Scientist: The target is the bacterial protein YffB. The nanobody's site lies mostly near its C-terminus, across strand residues, a helix and the tail.

Target: MKLYGIPNCNTVKKARTWLDENSVAYEFHDFKKLGIDEATIKQWLTQQPWDKLVNRAGMTWRNLSDAEIATVTDNLSAMQLMMTKTSVIKRPLLVKDDSLLALGFDEATYQQLFNH

Starting nanobody: EVQLVESGGGLVQPGGSLRLSCAASGFTYSNYVESWVRQAPGKGLEWIGRINLLGRTGYNPSLKSLVTISRDNSKNTLYLQMNSLRAEDTATYYCARNALLNGDLMEIWGQGTTVTVSS

The two are predicted to dock like this:
Amino acid sequence: MKLYGIPNCNTVKKARTWLDENSVAYEFHDFKKLGIDEATIKQWLTQQPWDKLVNRAGMTWRNLSDAEIATVTDNLSAMQLMMTKTSVIKRPLLVKDDSLLALGFDEATYQQLFNH
Amino acid sequence: EVQLVESGGGLVQPGGSLRLSCAASGFTYSNYVESWVRQAPGKGLEWIGRINLLGRTGYNPSLKSLVTISRDNSKNTLYLQMNSLRAEDTATYYCARNALLNGDLMEIWGQGTTVTVSS
């Protein structure tokens, strides 16, 4: 099981704390250290459209130029953005065997997946 | 093709026990939360419980003492053990696969198996 994110993000910290306290094993993928590869994003896009994976409410998206925003029109163009500016990706992402289990941190969702 | 097929329903006497099975195919079984739901004749759907990725169960509090959910990932099979059955447990029983990313949504359903509790 992999958790993707940025270690200093509060929602990522909450998710990691929850998983640790509930003894759920995971590998952390740090976007800042490792980036993200094309194959991984393509696999996510088979499950969710790009507008569900990109955080358009966040500052990284809002700081794009009008020209940059205009280029992001489909899964392919969004994938290129996510690879170059991983901070636009909704975080954390919880993944098992290529299946997206959770986007962001919601304790009720994590409880349903792993606890009583 | 994603498929869930329930079996093991039938006629049982009050106080009896019955084990239902749900065979799953066409997806990575161990990645999903699986649920049991029932519908008594002329009534709405009643959630029974679910089993999650670590094999941990959650139950409808009113049914918790009567049922046990388990699964065998090697056989892609979900089970519902029912004990001390009563006439009010007469229903069609469905297994369902909960959606990823919206865990309250039961997105794929079997056709159901009918249990009749009668003397």

Colleague: Every structure and binding effect here is computed rather than measured. Numbering runs sequentially along each chain, not by an antibody scheme.

Scientist: State whether the nanobody replacement E107D is favourable or unfavourable for binding.

Colleague: Favourable, by prediction, so this candidate becomes the parent sequence. The CDR3 side chain shortens and keeps its charge, but neither version steadily touches the target. Elsewhere, binder R50 loses a hydrogen bond to target N115, and binder L53 leaves target L101. The contacts don't explain the gain.

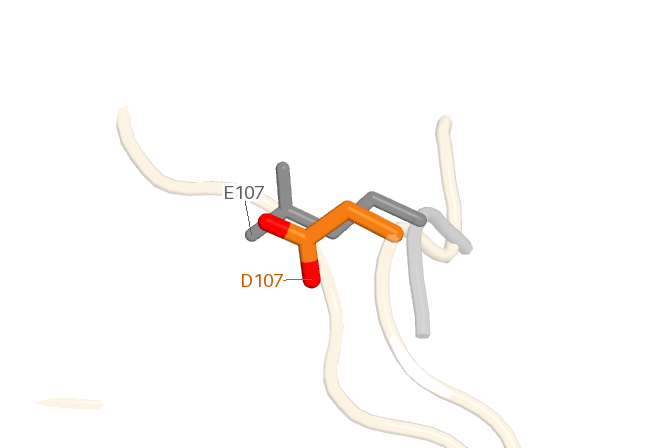
E107D, with no target residue near enough to draw; close-ups show old side chains gray, new ones orange and target residues blue. In every panel, a dashed line is a polar contact in that particular model; the text counts only contacts that most of the models share.

Scientist: Does the candidate with N31R and V33H bind more tightly than the parent sequence?

Colleague: No, it is predicted to bind far less tightly. In CDR1, N31 hydrogen-bonds to target K96 and S99, while V33 rests against target Q112 and L113. The candidate cannot be placed reliably. Larger side chains may crowd these spots, but neither replacement can be singled out.

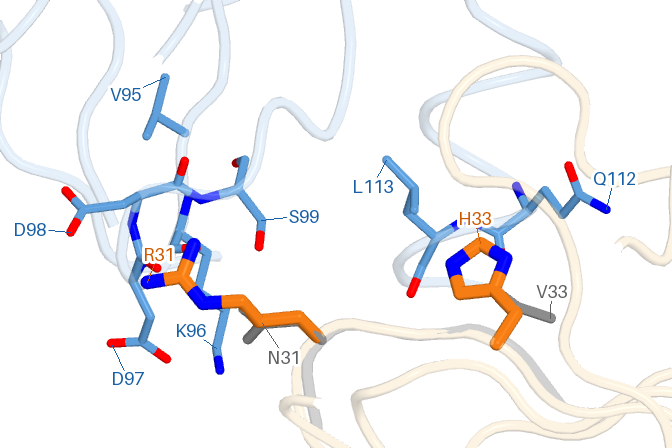
N31R and V33H laid onto the parent pose, near target K96, S99, Q112 and L113.

Scientist: What does R50L do to the strength of the complex?

Colleague: It greatly weakens the modelled complex. R50, in CDR2, lies against target Q112, and with leucine no dependable pose emerges. Arginine's reach and polarity may suit that glutamine better.

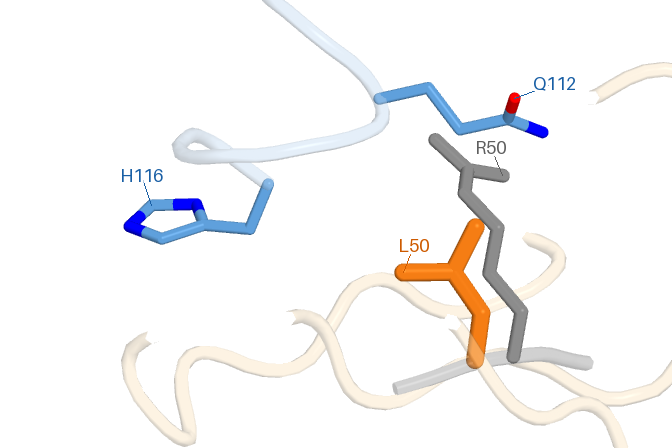
R50L beside target Q112 and H116.

Scientist: Good or bad for binding: L101D?

Colleague: Very bad, as computed. Binder L101, in CDR3, nestles among target Q48, L100, L101, A102 and L103, whereas aspartate leaves the placement uncertain. Burying a charge in that largely hydrophobic patch is probably costly.

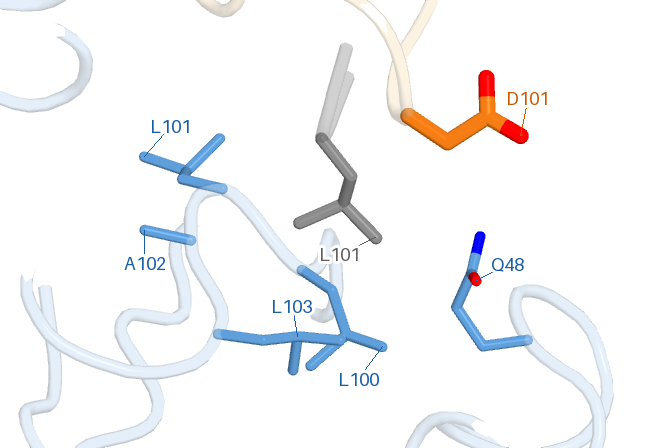
L101D laid onto the parent pose, among target Q48, L100, L101, A102 and L103.

Scientist: Is N31Y with T57H favourable or unfavourable?

Colleague: Strongly unfavourable in the prediction, with no trustworthy pose. Tyrosine may disrupt N31's bonds to target K96 and S99. T57, in CDR2, only grazes target H116, but its replacement could also contribute.

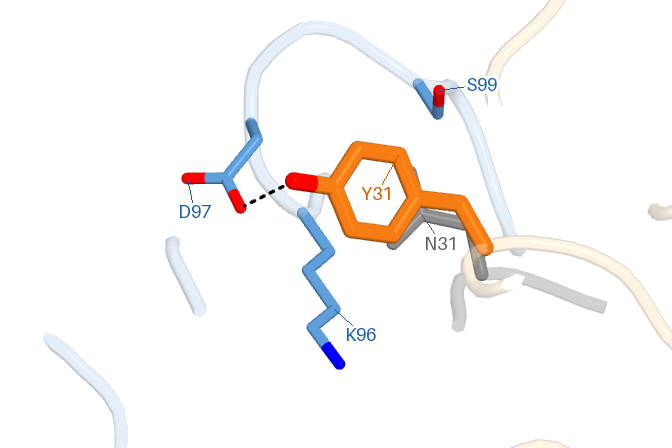
N31Y beside target K96, D97 and S99.

Scientist: Does the N52F candidate bind more tightly than the parent sequence?

Colleague: No, its expected binding is much weaker. N52, in CDR2, hydrogen-bonds to the backbone of target Q112, F114 and N115. Phenylalanine lies along that stretch without those bonds, and binder R56 loses its own to target F114 and N115. Extra packing by binder L53 and L54 apparently cannot compensate.

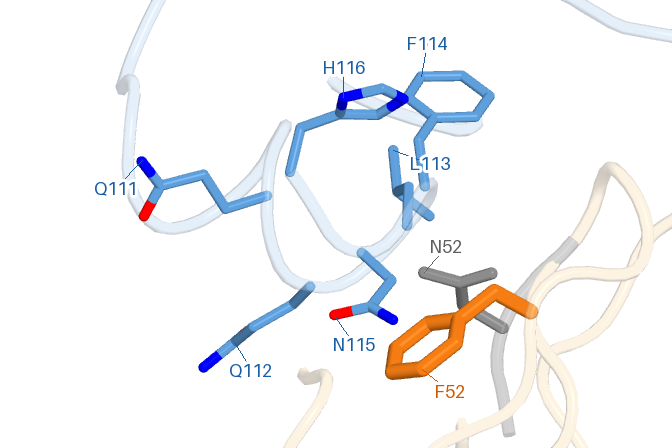
N52F against target Q111 through H116.

Scientist: What does N31D do to the complex?

Colleague: It sharply lowers the predicted strength. N31's bonds to target K96 and S99 give way to an unresolved pose. Aspartate is similar in size and might seem suited to a lysine, but it lacks the amide donor that probably engages K96's backbone.

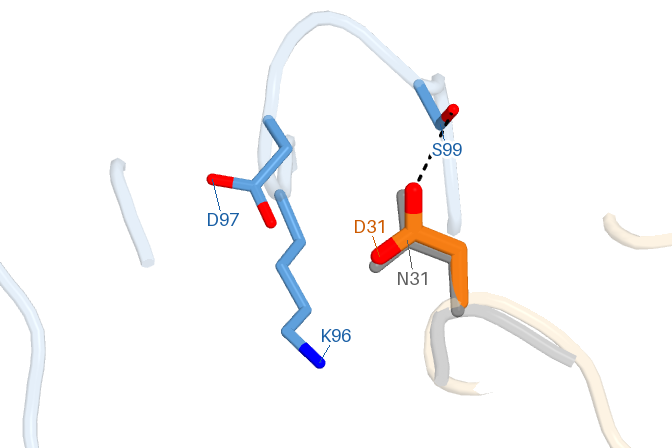
N31D near target K96, D97 and S99.

Scientist: Good or bad for binding: L53M with L101W?

Colleague: Very bad, in the model, and the pose shifts. In CDR2, M53 still touches target F114 but lacks L53's backbone bond to target L113. W101 leaves the hydrophobic patch for target K52, and binder L100 moves onto part of that patch. Binder N31 also loses its bond to target K96's backbone. Tryptophan may be too bulky, though its effect isn't isolated.

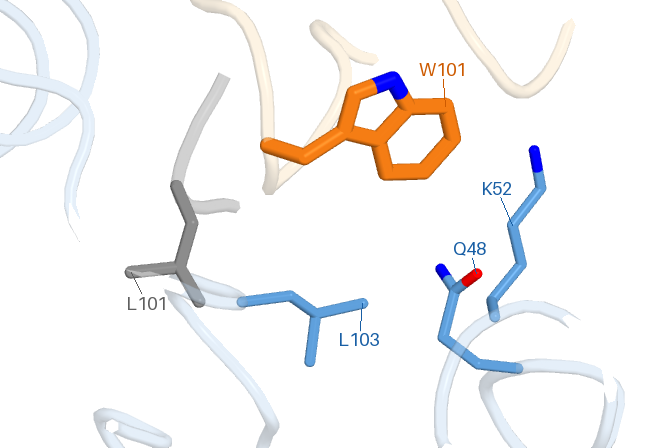
L101W near target Q48, K52 and L103, with the old binder laid onto the new pose.

Scientist: State whether L54Y is favourable or unfavourable.

Colleague: It is predicted to be highly unfavourable. L54, in CDR2, leans on target F114, while the tyrosine candidate has no clear placement. The larger, hydroxyl-bearing ring may fit poorly there.

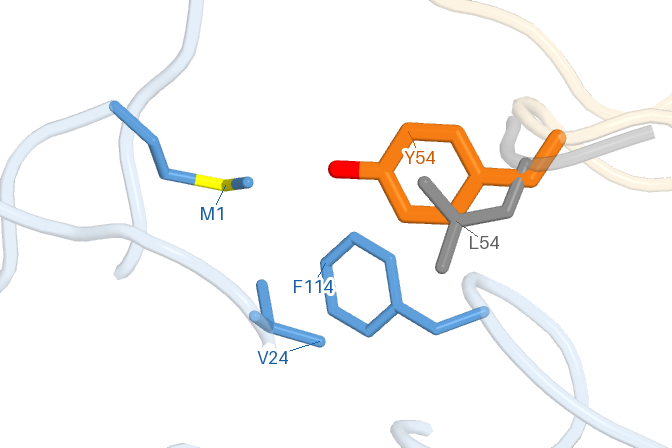
L54Y beside target M1, V24 and F114.

Scientist: Does the candidate with R56N and L105R bind more tightly?

Colleague: Yes, more tightly by prediction, and both replacements join the parent sequence. In CDR2, N56 keeps arginine's bond to target F114's backbone and its packing against N115 and H116, but trades a hydrogen bond to N115 for one to H116. Binder L53 regains contact with target L101. Position 105, in CDR3, makes no lasting contact either way, yet the credit can't be assigned to one replacement.

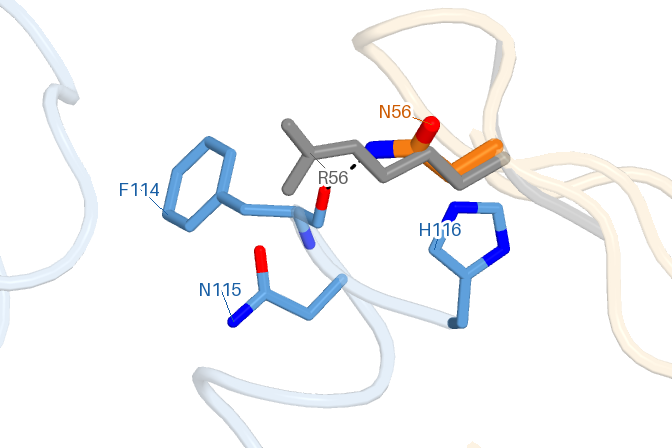
R56N beside target F114, N115 and H116.

Scientist: What do R50T and L101M together do to the strength of the complex?

Colleague: They weaken it greatly, as modelled. In this parent sequence, R50 bonds to target N115's backbone, whereas threonine makes no stable contact. M101 touches the same patch as leucine. Binder N52 and N56 lose bonds to target Q112 and H116, respectively, suggesting a loosened CDR2, though either replacement could be responsible.

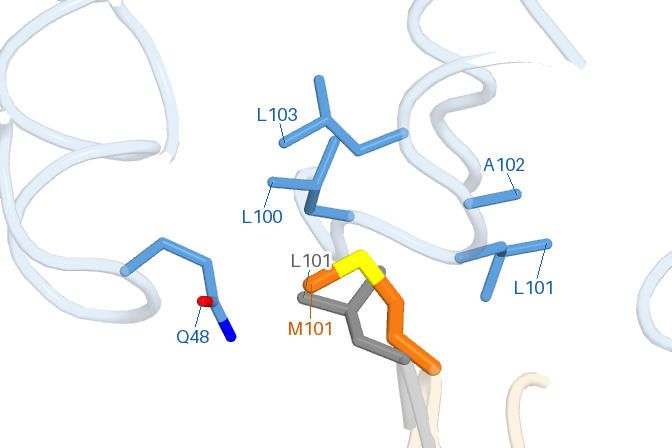
L101M among target Q48, L100, L101, A102 and L103.

Scientist: Good or bad for binding: N56H with L101F?

Colleague: The prediction is very bad. H56 keeps the bond to target F114's backbone but loses the one to H116, while F101 retains leucine's neighbours. The lost bond or the ring's shape may matter, but such similar contacts hardly explain so large a drop.

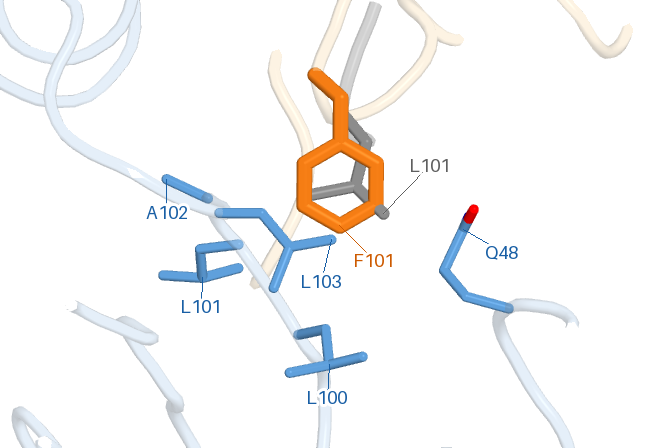
L101F among target Q48, L100, L101, A102 and L103.

Scientist: Is L100F favourable or unfavourable?

Colleague: Strongly unfavourable, as computed. Binder L100, in CDR3, only brushes target S99, L100 and L101. Phenylalanine instead meets the target helix at T109, Q112 and L113. Binder S30 and R50 gain hydrogen bonds, but G103 loses its bond to target Q112, and L53 leaves target L101. The ring may unsettle the neighbouring loops.

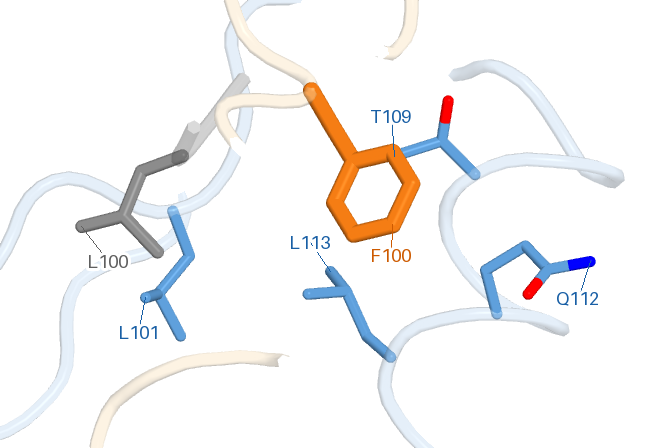
L100F near target L101, T109, Q112 and L113, with the old binder laid onto the new pose.

Scientist: Does the L54D candidate bind more tightly than the parent sequence?

Colleague: No, far less tightly in the prediction, and its pose is uncertain. Aspartate is a poor substitute for leucine's nonpolar contact with target F114. Together with L54Y, this suggests a preference for a moderately sized aliphatic side chain.

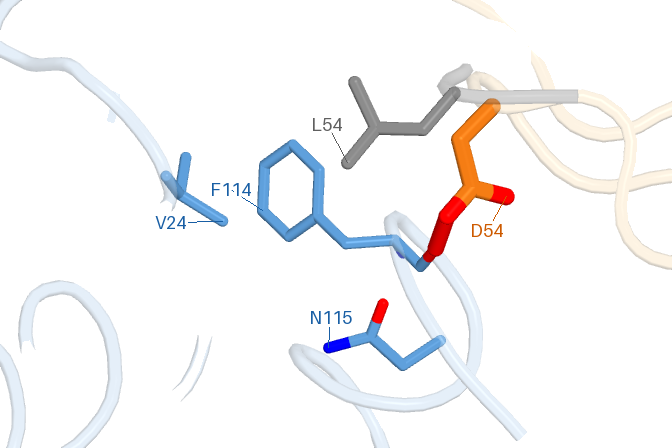
L54D beside target V24, F114 and N115.

Scientist: What does L100T do to the complex?

Colleague: It is expected to weaken it severely, and no convincing arrangement emerges. Leucine's light contact with the target strand doesn't explain that. Since phenylalanine also fares badly, leucine may help shape CDR3.

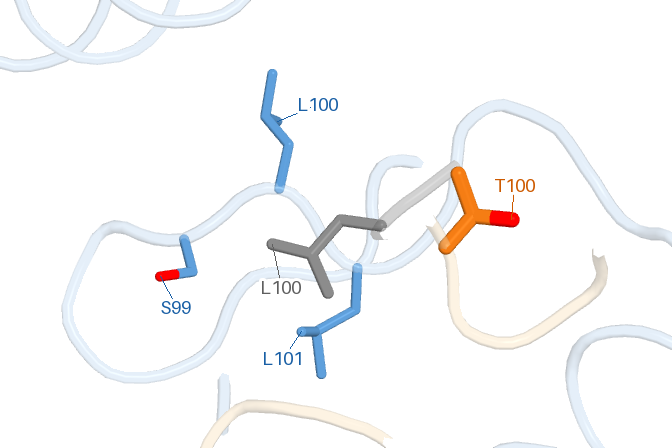
L100T laid onto the parent pose, near target S99, L100 and L101.

Scientist: Good or bad for binding: G103L?

Colleague: Good, by prediction, and it is carried forward. G103, in CDR3, offers a backbone hydrogen bond to target Q112. Leucine gives that up and settles against target Q112 and L113, so covering this helix surface probably outweighs the lost bond.

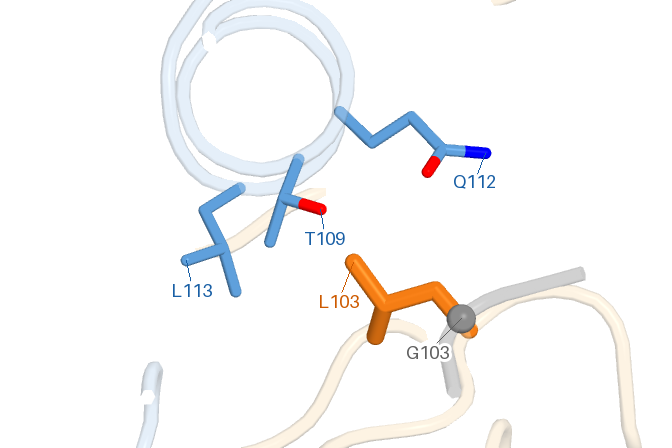
G103L beside target T109, Q112 and L113.

Scientist: Which candidate ranks best overall?

Colleague: The one carrying R56N, G103L, L105R and E107D. Its predicted binding is far better than the starting nanobody's, and its interface is modelled with confidence.

Its sequence: EVQLVESGGGLVQPGGSLRLSCAASGFTYSNYVESWVRQAPGKGLEWIGRINLLGNTGYNPSLKSLVTISRDNSKNTLYLQMNSLRAEDTATYYCARNALLNLDRMDIWGQGTTVTVSS

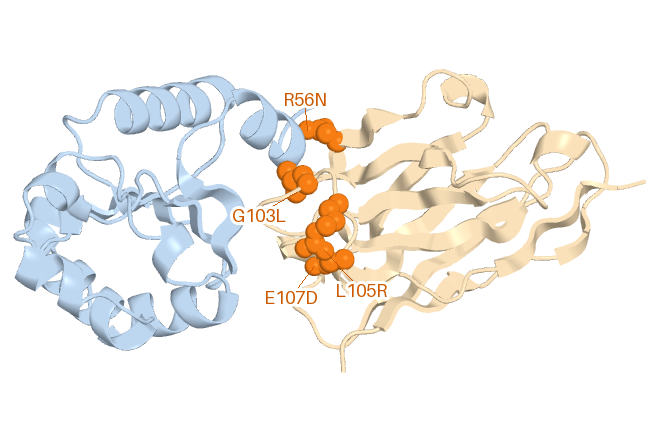
The whole final complex, with the target pale blue, the binder pale orange and side chains that differ from the start as orange spheres.

Scientist: So what does this target want from a binder?

Colleague: The predictions favour small amides at the polar contacts: binder N31 for target K96 and S99, N52 for the backbone where the helix ends, and N56, tested alongside R105, for the tail. They favour leucines at the nonpolar contacts: binder L53 and L54 against target F114, binder L101 in the strand patch, and binder L103 against target Q112 and L113. They also favour keeping binder R50, L100 and D107, though contacts explain these less well.

They disfavour aspartate at binder positions 31, 54 and 101, and aromatic rings at 52, 54 and 100. Added bulk helps the predicted binding at position 103, where glycine leaves room, but not at 52, where it costs a network of hydrogen bonds.